# Fitting a nanobody to a Sphingomonas DUF3617 protein

The surface this nanobody covered was broad and greasy: a stretch of β-strands rich in methionine, isoleucine and phenylalanine, dotted with serines and threonines and bordered by helices and loops. It belonged to a DUF3617 domain-containing protein from an unclassified Sphingomonas. All the complexes described here were modelled, and every binding outcome is a prediction rather than a measurement.

Target sequence: MAMGMRAFAAWFVPAAMLAAGAAQAGPIQPGLWEITSRVETISIPNAPPAVAQAMRGRPTSIRSCVTPDQAQQGPREMMKGDKSCTVTRYRMVGGAFDSEITCKRPTGTMTASSSGRYTPTSFTARSQTKATGQMAMAMTATLSGKRVGPCK

Starting nanobody: QVQLVESGGGLVQAGGSLRLSCAASRRTGVIMEMAWFRQAPGKEREFVAKIIIFGDYTTYGDSVKGRFTISRDNAEYLVYLQMDSLKPEDTAVYYCAAEALRPPPFLGVFSEYWGQGTQVTVSS

Predicted structure:
């Protein structure tokens, strides 16, 4: 619901100050998250099909501390230390999210996009990554994450 | 986070050989591929060789094909560049690079890591 008023001249103008909404807490809880990724498809130019076959289906789990700032600000804060990358799209509303970043690296340009669903303590997503240049590849993956405790 | 440490650089006579090593930390993520690049003074960074860890698929830059060999020891933690029949034009700083599947939450990105570089000097 829009909050705020433009009450300078009209008795009927409910006005929302959506800027106040932009300061609200992030959609996920800060803490230690376990994130699991699985490669679903991968294509590497001029590589034999056996390379793609060897990479598919391998789950990888990492643990990452999500700080309060990262939980509130999302991908922009999460990528803050990587000046080669720009968040080109980010939306996280109503239990659904969508994001895209572009990175310019010495090896070429990489674009990654993800979409999925979240709760304060979990998420699932599908992602697509395309990299150009000397280390070119295209990949799709599934991701899932859950909060497993406080950061140590 | 993946950390890369190169070693094995030095001074060698033309026609000689050197073997470079790159050690990758196994703290987090899955290294998908590792590569060697080089940069001579005043030139852009040039691709030398890469190995895709799963399947051990290798590719080489045209200027080193047939003279250089990229390989790995066992897991994705050690990669070598054997450089044979060295020429003065191979003189450069050699960098190890890695692409690892290490997404932050909500982002399916590869992280790209670089070593500090090791100098190779080939004298006439």
């Amino acid at each position: 619901m829009a909050m705020g008023m433009r009450a300078f001249a009209a008795w009927f103008v409910p006005a929302a100050m959506l800027a106040a909404g932009a300061a609200q807490a992030g959609p996920i809880q800060p803490g230690l998250w376990e994130i699991t990724s699985r490669v679903e498809t991968i294509s590497i130019p001029n590589a034999p099909p056996a390379v793609a076959q060897a990479m598919r289906g391998r789950p990888t789990s990492i643990r990452s501390c999500v700080t309060p700032d990262q939980a509130q600000q999302g991908p922009r804060e999460m990528m803050k230390g990587d000046k080669s990358c720009t968040v080109t799209r980010y939306r996280m509303v109503g239990g659904a999210f969508d994001s895209e970043i572009t990175c310019k690296r010495p090896t070429g340009t990489m674009t990654a996009s993800s979409s999925g669903r979240y709760t304060p303590t979990s998420f699932t997503a599908r992602s697509q990554t395309k990299a150009t240049g000397q280390m070119a590849m295209a990949m799709t993956a599934t991701l899932s994450g859950k909060r497993v405790g406080p950061c140590k | 986070q993946v950390q890369l440490v190169e070693s094995g650089g030095g001074l060698v006579q033309a026609g000689g050989s050197l073997r470079l090593s790159c050690a990758a930390s196994r703290r987090t993520g899955v290294i998908m591929e590792m590569a060697w690049f080089r940069q001579a003074p005043g030139k852009e960074r040039e691709f030398v060789a890469k190995i895709i860890i799963f399947g051990d698929y290798t590719t080489y830059g045209d200027s080193v094909k047939g003279r250089f060999t990229i390989s790995r020891d066992n897991a994705e933690y050690l990669v070598y560049l054997q450089m044979d029949s060295l020429k003065p034009e191979d003189t450069a700083v050699y960098y190890c690079a890695a692409e690892a599947l290490r997404p932050p939450p909500f982002l399916g990105v590869f992280s790209e890591y670089w070593g500090q570089g090791t100098q190779v000097t080939v004298s006439s």

At the start, the binder's CDR3 loop lay across the target's strands. CDR2 met the target between I44 and R58, while CDR1 and framework residues gathered around target Q134 and M135. In each round, a script made substitutions in the incumbent, the best binder so far, and the variant was compared with it.

## Round 1: F54→P + G55→K + F106→Y + L107→R

In CDR2, F54 rested on target A54, M55 and R58, and G55 had no steady partner. In CDR3, F106 sat in a pocket of target I28, M78, M92, F97 and F123, while L107 touched target P75 and M79.

The result was a large predicted loss, and the variant could not be placed reliably. A hydroxyl and a charge may have suited CDR3's oily surroundings poorly, though the CDR2 changes could also have contributed.

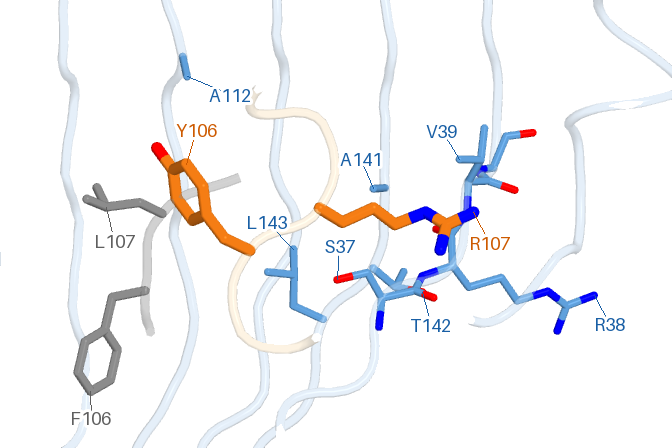
F106→Y + L107→R overlaid on the incumbent's pose near target S37, V39 and L143, with old side chains gray, new ones orange and target residues blue. The close-ups each come from a single predicted structure, whose polar contacts are dashed; the text goes by what most predictions agree on, which may be fewer bonds.

## Round 2: K50→Y + F54→A + P104→L + F110→I

CDR2's K50 hydrogen-bonded to the backbone of target Q134, and F54 leaned on target A54, M55 and R58. In CDR3, P104 grazed target I35 and M79, and F110 covered target T129, M137 and M139.

Predicted affinity rose, making this the incumbent. Binder Y50 took over from Y57 in bonding to the backbone of target N46. Binder A54 kept its predecessor's neighbors except R58, L104 made only light contact, and I110 retained the same partners. No single substitution could be credited.

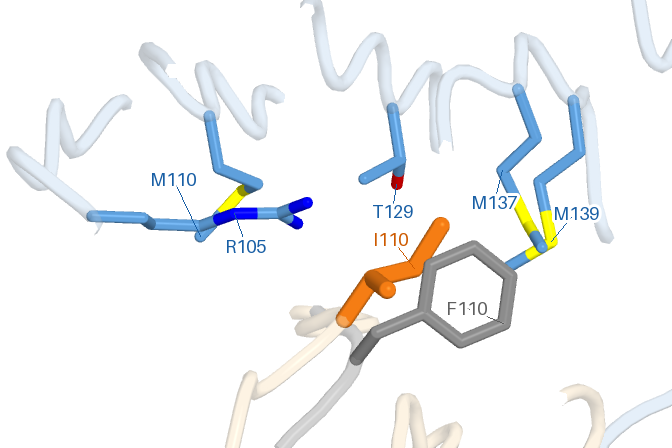
F110→I beside target T129, M137 and M139.

## Round 3: I52→N + F106→K

CDR2's I52 nestled against target I44, V51 and M55, while F106 occupied its pocket. The calculation strongly disfavored the pair and gave no dependable binding arrangement. Both substitutions brought polar groups to hydrophobic sites, where shedding water would probably be costly.

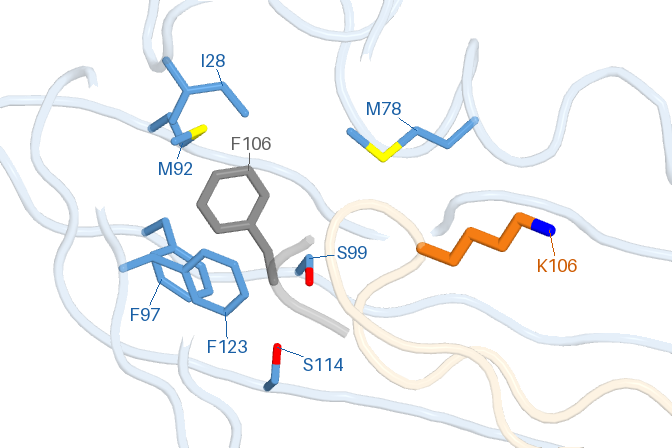
F106→K overlaid on the incumbent's pose among target I28, M92, F97 and F123.

## Round 4: I52→T + L104→A

I52 lay against target I44, V51 and M55, whereas L104 only brushed target I35, M79 and F123. Predicted affinity fell sharply.

The binder shifted, leaving T52 skimming target A54 and A104 without a steady partner. Framework F37 came away from target T107 and Q134. The smaller, more polar threonine may have failed to anchor CDR2, although its effect was not isolated.

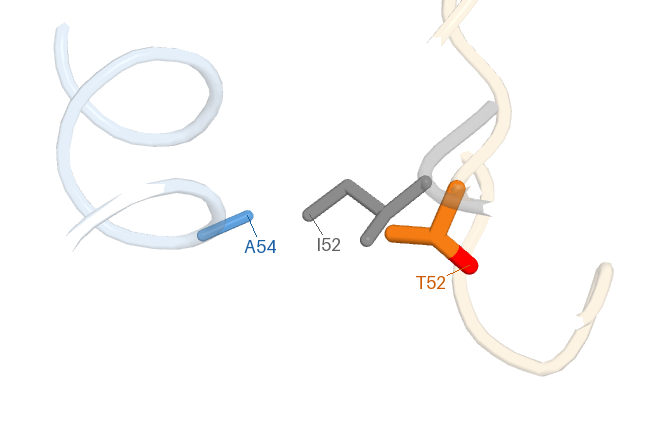
I52→T near target A54, with the old binder overlaid on the new pose.

## Round 5: E99→D + L101→V + P103→L + F106→A

Within CDR3, E99 formed a salt bridge with target R105, L101 touched target M139, P103 met target S37 and I62, and F106 filled the pocket.

A large predicted loss followed, with no trustworthy placement of the binder. Alanine would leave the pocket mostly empty, a plausible cause, and the shorter aspartate might also have strained the salt bridge.

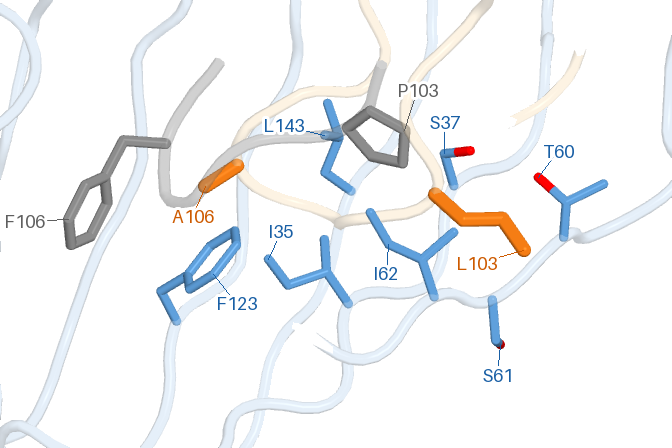
F106→A + P103→L overlaid on the incumbent's pose near target S37, I62 and F123.

## Round 6: A35→V + I52→A

CDR1's A35 touched target M135, and I52 covered target I44, V51 and M55. This variant was heavily disfavored by the calculation.

Neither new residue held a steady contact, and the binder moved, again pulling its F37 off target T107 and Q134. The resemblance to round 4 suggested that shrinking I52 unseated the binder, though valine may also have crowded target M135.

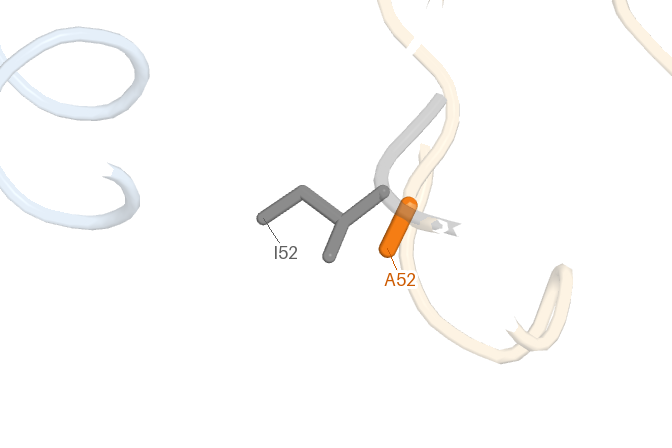
I52→A with the old binder overlaid on the new pose and no target residue close enough to draw.

## Round 7: L107→I + I110→F

In the incumbent, L107 lay on target I101, A112 and S113, and I110 on target T129, M137 and M139. The pair brought a predicted gain and was carried forward.

I107 additionally reached target S114. The restored F110 added target M110, K130 and A131, plus a backbone hydrogen bond to target R105, and binder G108 gained one to target S127. The ring probably filled this methionine-rich patch better, but isoleucine at 107 may have helped seat the loop.

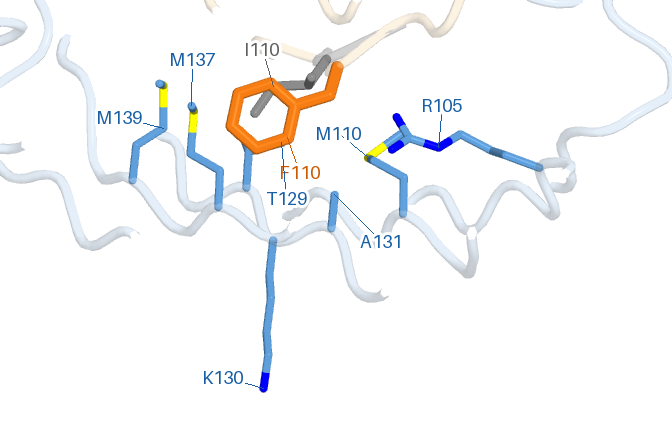
I110→F among target R105, M110, A131, M137 and M139.

## Round 8: L104→F + F106→L

L104 lightly touched target I35, M79, F123 and L143. F106 filled the pocket, its backbone hydrogen-bonded to target S114. Predicted affinity dropped steeply.

F104 settled on target M79, while L106 kept the pocket partners but lacked the hydrogen bond. Branched leucine or the bulkier F104 may have misaligned the loop, but the modest contact changes did not fully explain so large a loss.

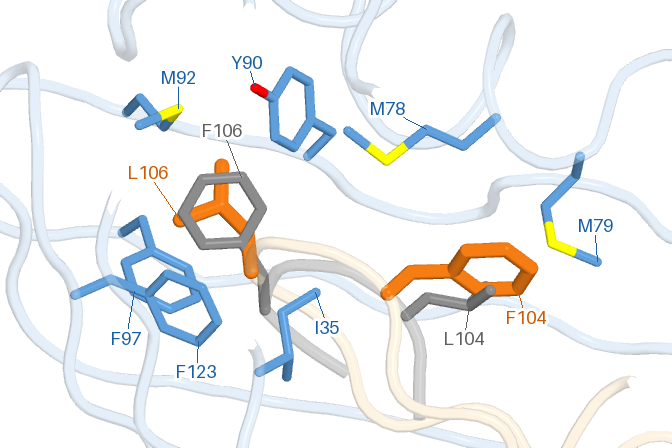
F106→L + L104→F near target M79, M92, F97 and F123.

## Round 9: E33→A + E99→L + L104→G + G108→N

CDR1's E33 touched target M135 and M137, and E99 paired with target R105. L104 sat loosely near target M79, and the G108 backbone bonded to target S127 and T129. The calculation disfavored the combination.

In a shifted pose, A33 had no steady contact, L99 lost the salt bridge and G104 remained peripheral. N108 bonded to target S37 and S127 but not T129. Losing the charge pair or rearranging the loop could each account for the decline.

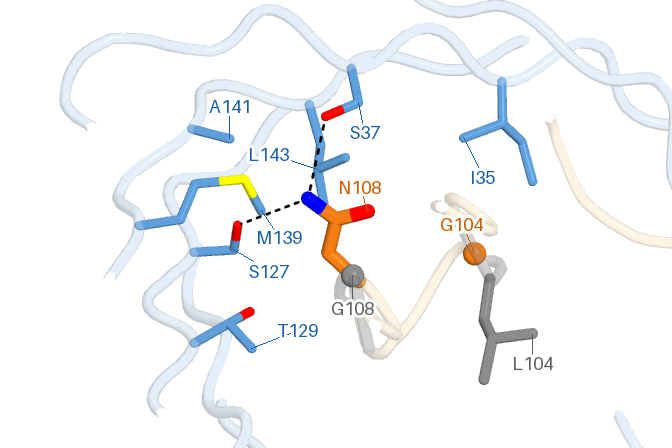
G108→N + L104→G near target I35, S37, S127 and T129.

## Round 10: P103→I + F106→M

P103 touched target I62, and F106 sat among target I28, M92, F97 and F123. Predicted affinity rose, and the variant became the incumbent.

I103 spanned target S37, I62 and L143. M106 preserved both the pocket contacts and the backbone bond to target S114, while binder L104 settled onto target M78 and M79. The pocket apparently needed no aromatic ring, perhaps because flexible methionine could adapt to it. Either substitution might have supplied the gain.

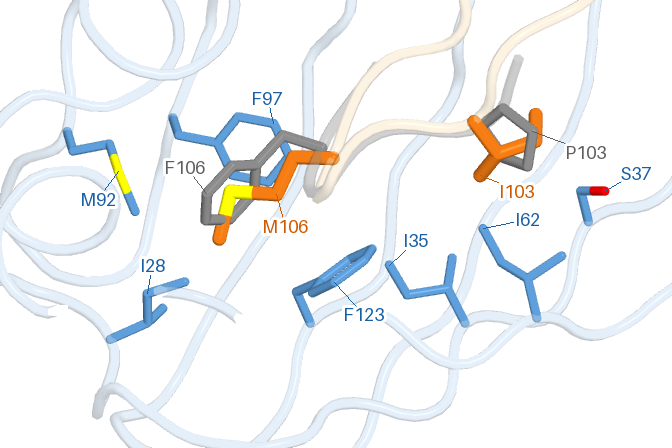
F106→M + P103→I among target I28, S37, I62, M92 and F97.

## Round 11: R102→I + P105→S

In CDR3, R102 grazed target M79, and P105 pressed against target I35, V66 and M78. The predicted loss was large.

The binder shifted, with I102 finding no steady partner and S105 moving to target G74 and P75 and hydrogen-bonding to target Y90. Binder I103, I107 and F110 all lost contacts, suggesting that proline's rigid, nonpolar ring had helped organize the loop.

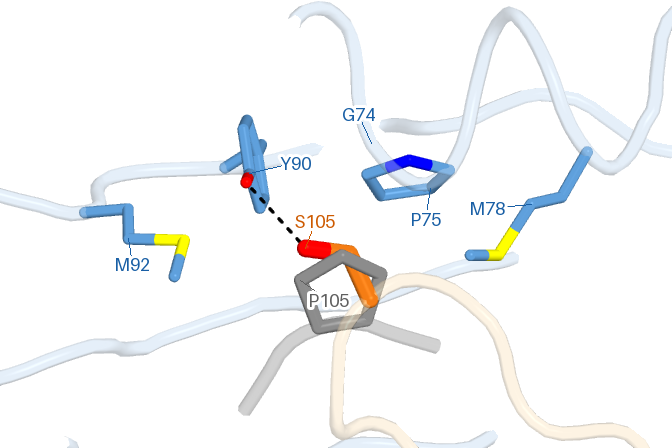
P105→S near target G74, P75 and Y90, with the old binder overlaid on the new pose.

## Round 12: Y57→W + A97→I

CDR2's Y57 lay along target A47, P48 and V51. At the base of CDR3, A97 just reached target M135. The calculation strongly disfavored enlarging them together.

W57 added target N46, and I97 still only brushed target M135. Elsewhere, binder E112 lost its bond to the backbone of target T107, and framework W114 lost touch with that threonine. Extra bulk may have disturbed the base of CDR3.

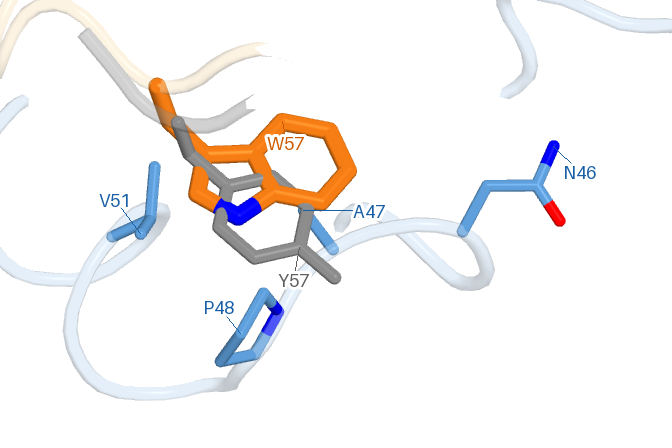
Y57→W beside target N46, A47, P48 and V51.

## Round 13: E33→M + L104→R

E33 contacted target M135 and M137, while L104 rested on target M78 and M79. Predicted affinity fell.

M33 kept the same partners. R104 formed a salt bridge with target D82 and stayed on M79, but left M78. The new charge pair may not have repaid the cost of putting arginine beside a greasy surface, though M33 could share responsibility.

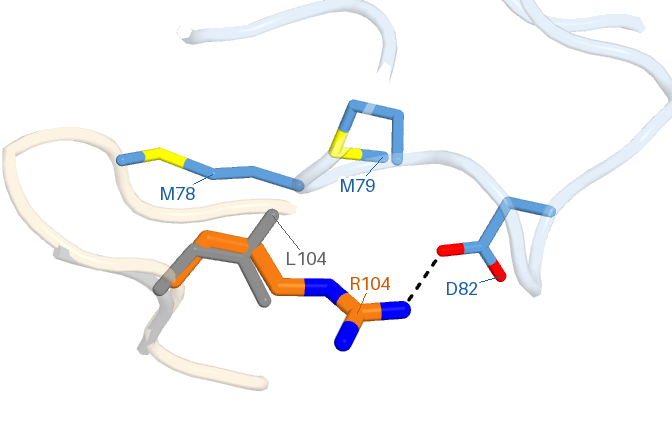
L104→R beside target M78, M79 and D82.

## Round 14: V109→N + E112→D

Late in CDR3, V109 touched target M110, and E112 made a salt bridge to target R105 and hydrogen bonds to target T107. These substitutions produced a large predicted loss and left the binder's position uncertain. Aspartate kept the charge but may have lacked the reach, while asparagine was probably a poor neighbor for methionine.

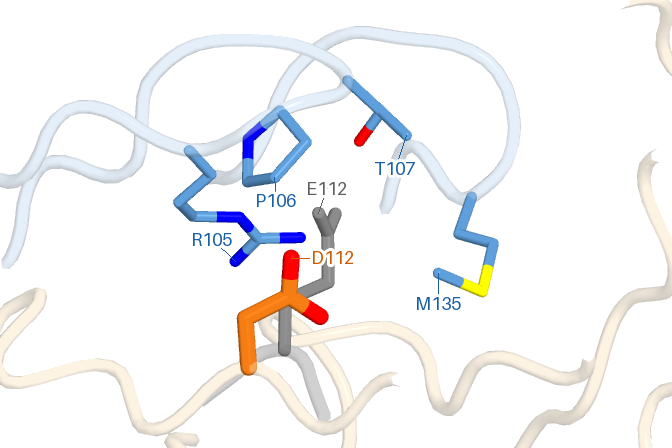
E112→D overlaid on the incumbent's pose near target R105, T107 and M135.

## Round 15: E33→A + Y50→K

E33 lay against target M135 and M137, and Y50 against target N46. Predicted affinity was essentially unchanged, so the incumbent stayed.

A33 made only faint contact. K50 regained its bond to the backbone of target Q134, as did binder Y57 with target N46. Position 50 seemed to allow alternative arrangements, although opposing effects of the two substitutions could have cancelled.

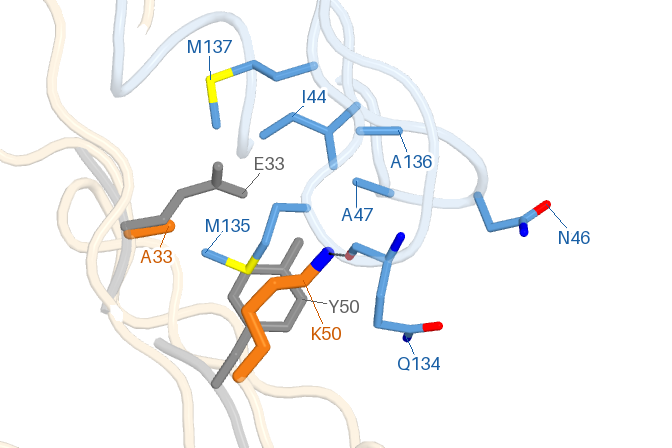
Y50→K + E33→A near target N46, Q134, M135 and M137.

## Round 16: I52→W + I103→Y + S111→W + E112→N

I52 met target I44, V51 and M55, and I103 met target S37, I62 and L143. S111 skimmed target R105, and E112 held target R105 and T107.

Predicted affinity fell steeply, and no reliable complex emerged. The large rings may have overfilled their sites, and neutral asparagine could not keep the salt bridge.

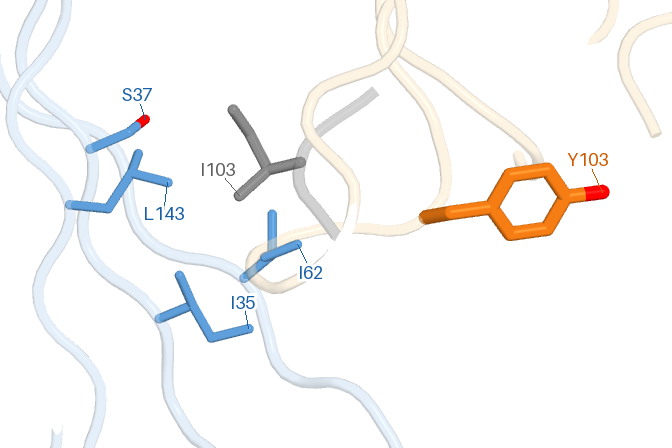
I103→Y overlaid on the incumbent's pose near target I35, S37, I62 and L143.

## The final design

The round 10 design finished best, with a large predicted gain over the start. It carried K50→Y + F54→A + P103→I + P104→L + F106→M + L107→I.

Final nanobody: QVQLVESGGGLVQAGGSLRLSCAASRRTGVIMEMAWFRQAPGKEREFVAYIIIAGDYTTYGDSVKGRFTISRDNAEYLVYLQMDSLKPEDTAVYYCAAEALRILPMIGVFSEYWGQGTQVTVSS

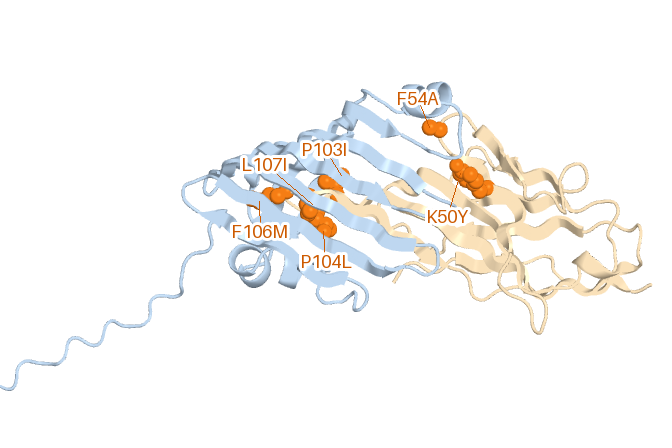
The final complex, with the target pale blue, the binder pale orange and side chains that differ from the start as orange spheres.

## What this target wants from a binder

The predictions favored a hydrophobic CDR3 spread across the target's strands. Binder position 106 suited methionine or phenylalanine in the pocket of target I28, M92, F97 and F123. Around it, the favored loop had aliphatic side chains at 103, 104, 107 and 109, proline at 105 and phenylalanine at 110. Polar anchors came from the binder's backbone at 106 and G108, and from its E99 and E112 pairing with target R105.

In CDR2, the calculations favored a medium-sized hydrophobe, I52, against target I44, V51 and M55. Every variant that replaced it suffered a large predicted loss, whereas binder positions 33 and 50 appeared more forgiving.

Because substitutions always came in groups, these preferences remain inferences. Together, the predictions argued against putting polar or charged groups on the greasy patches, shrinking the binder's anchors at 52, 106 and 112, or adding bulk at the base of CDR3, and a new hydrogen bond or salt bridge was no guarantee of a predicted gain.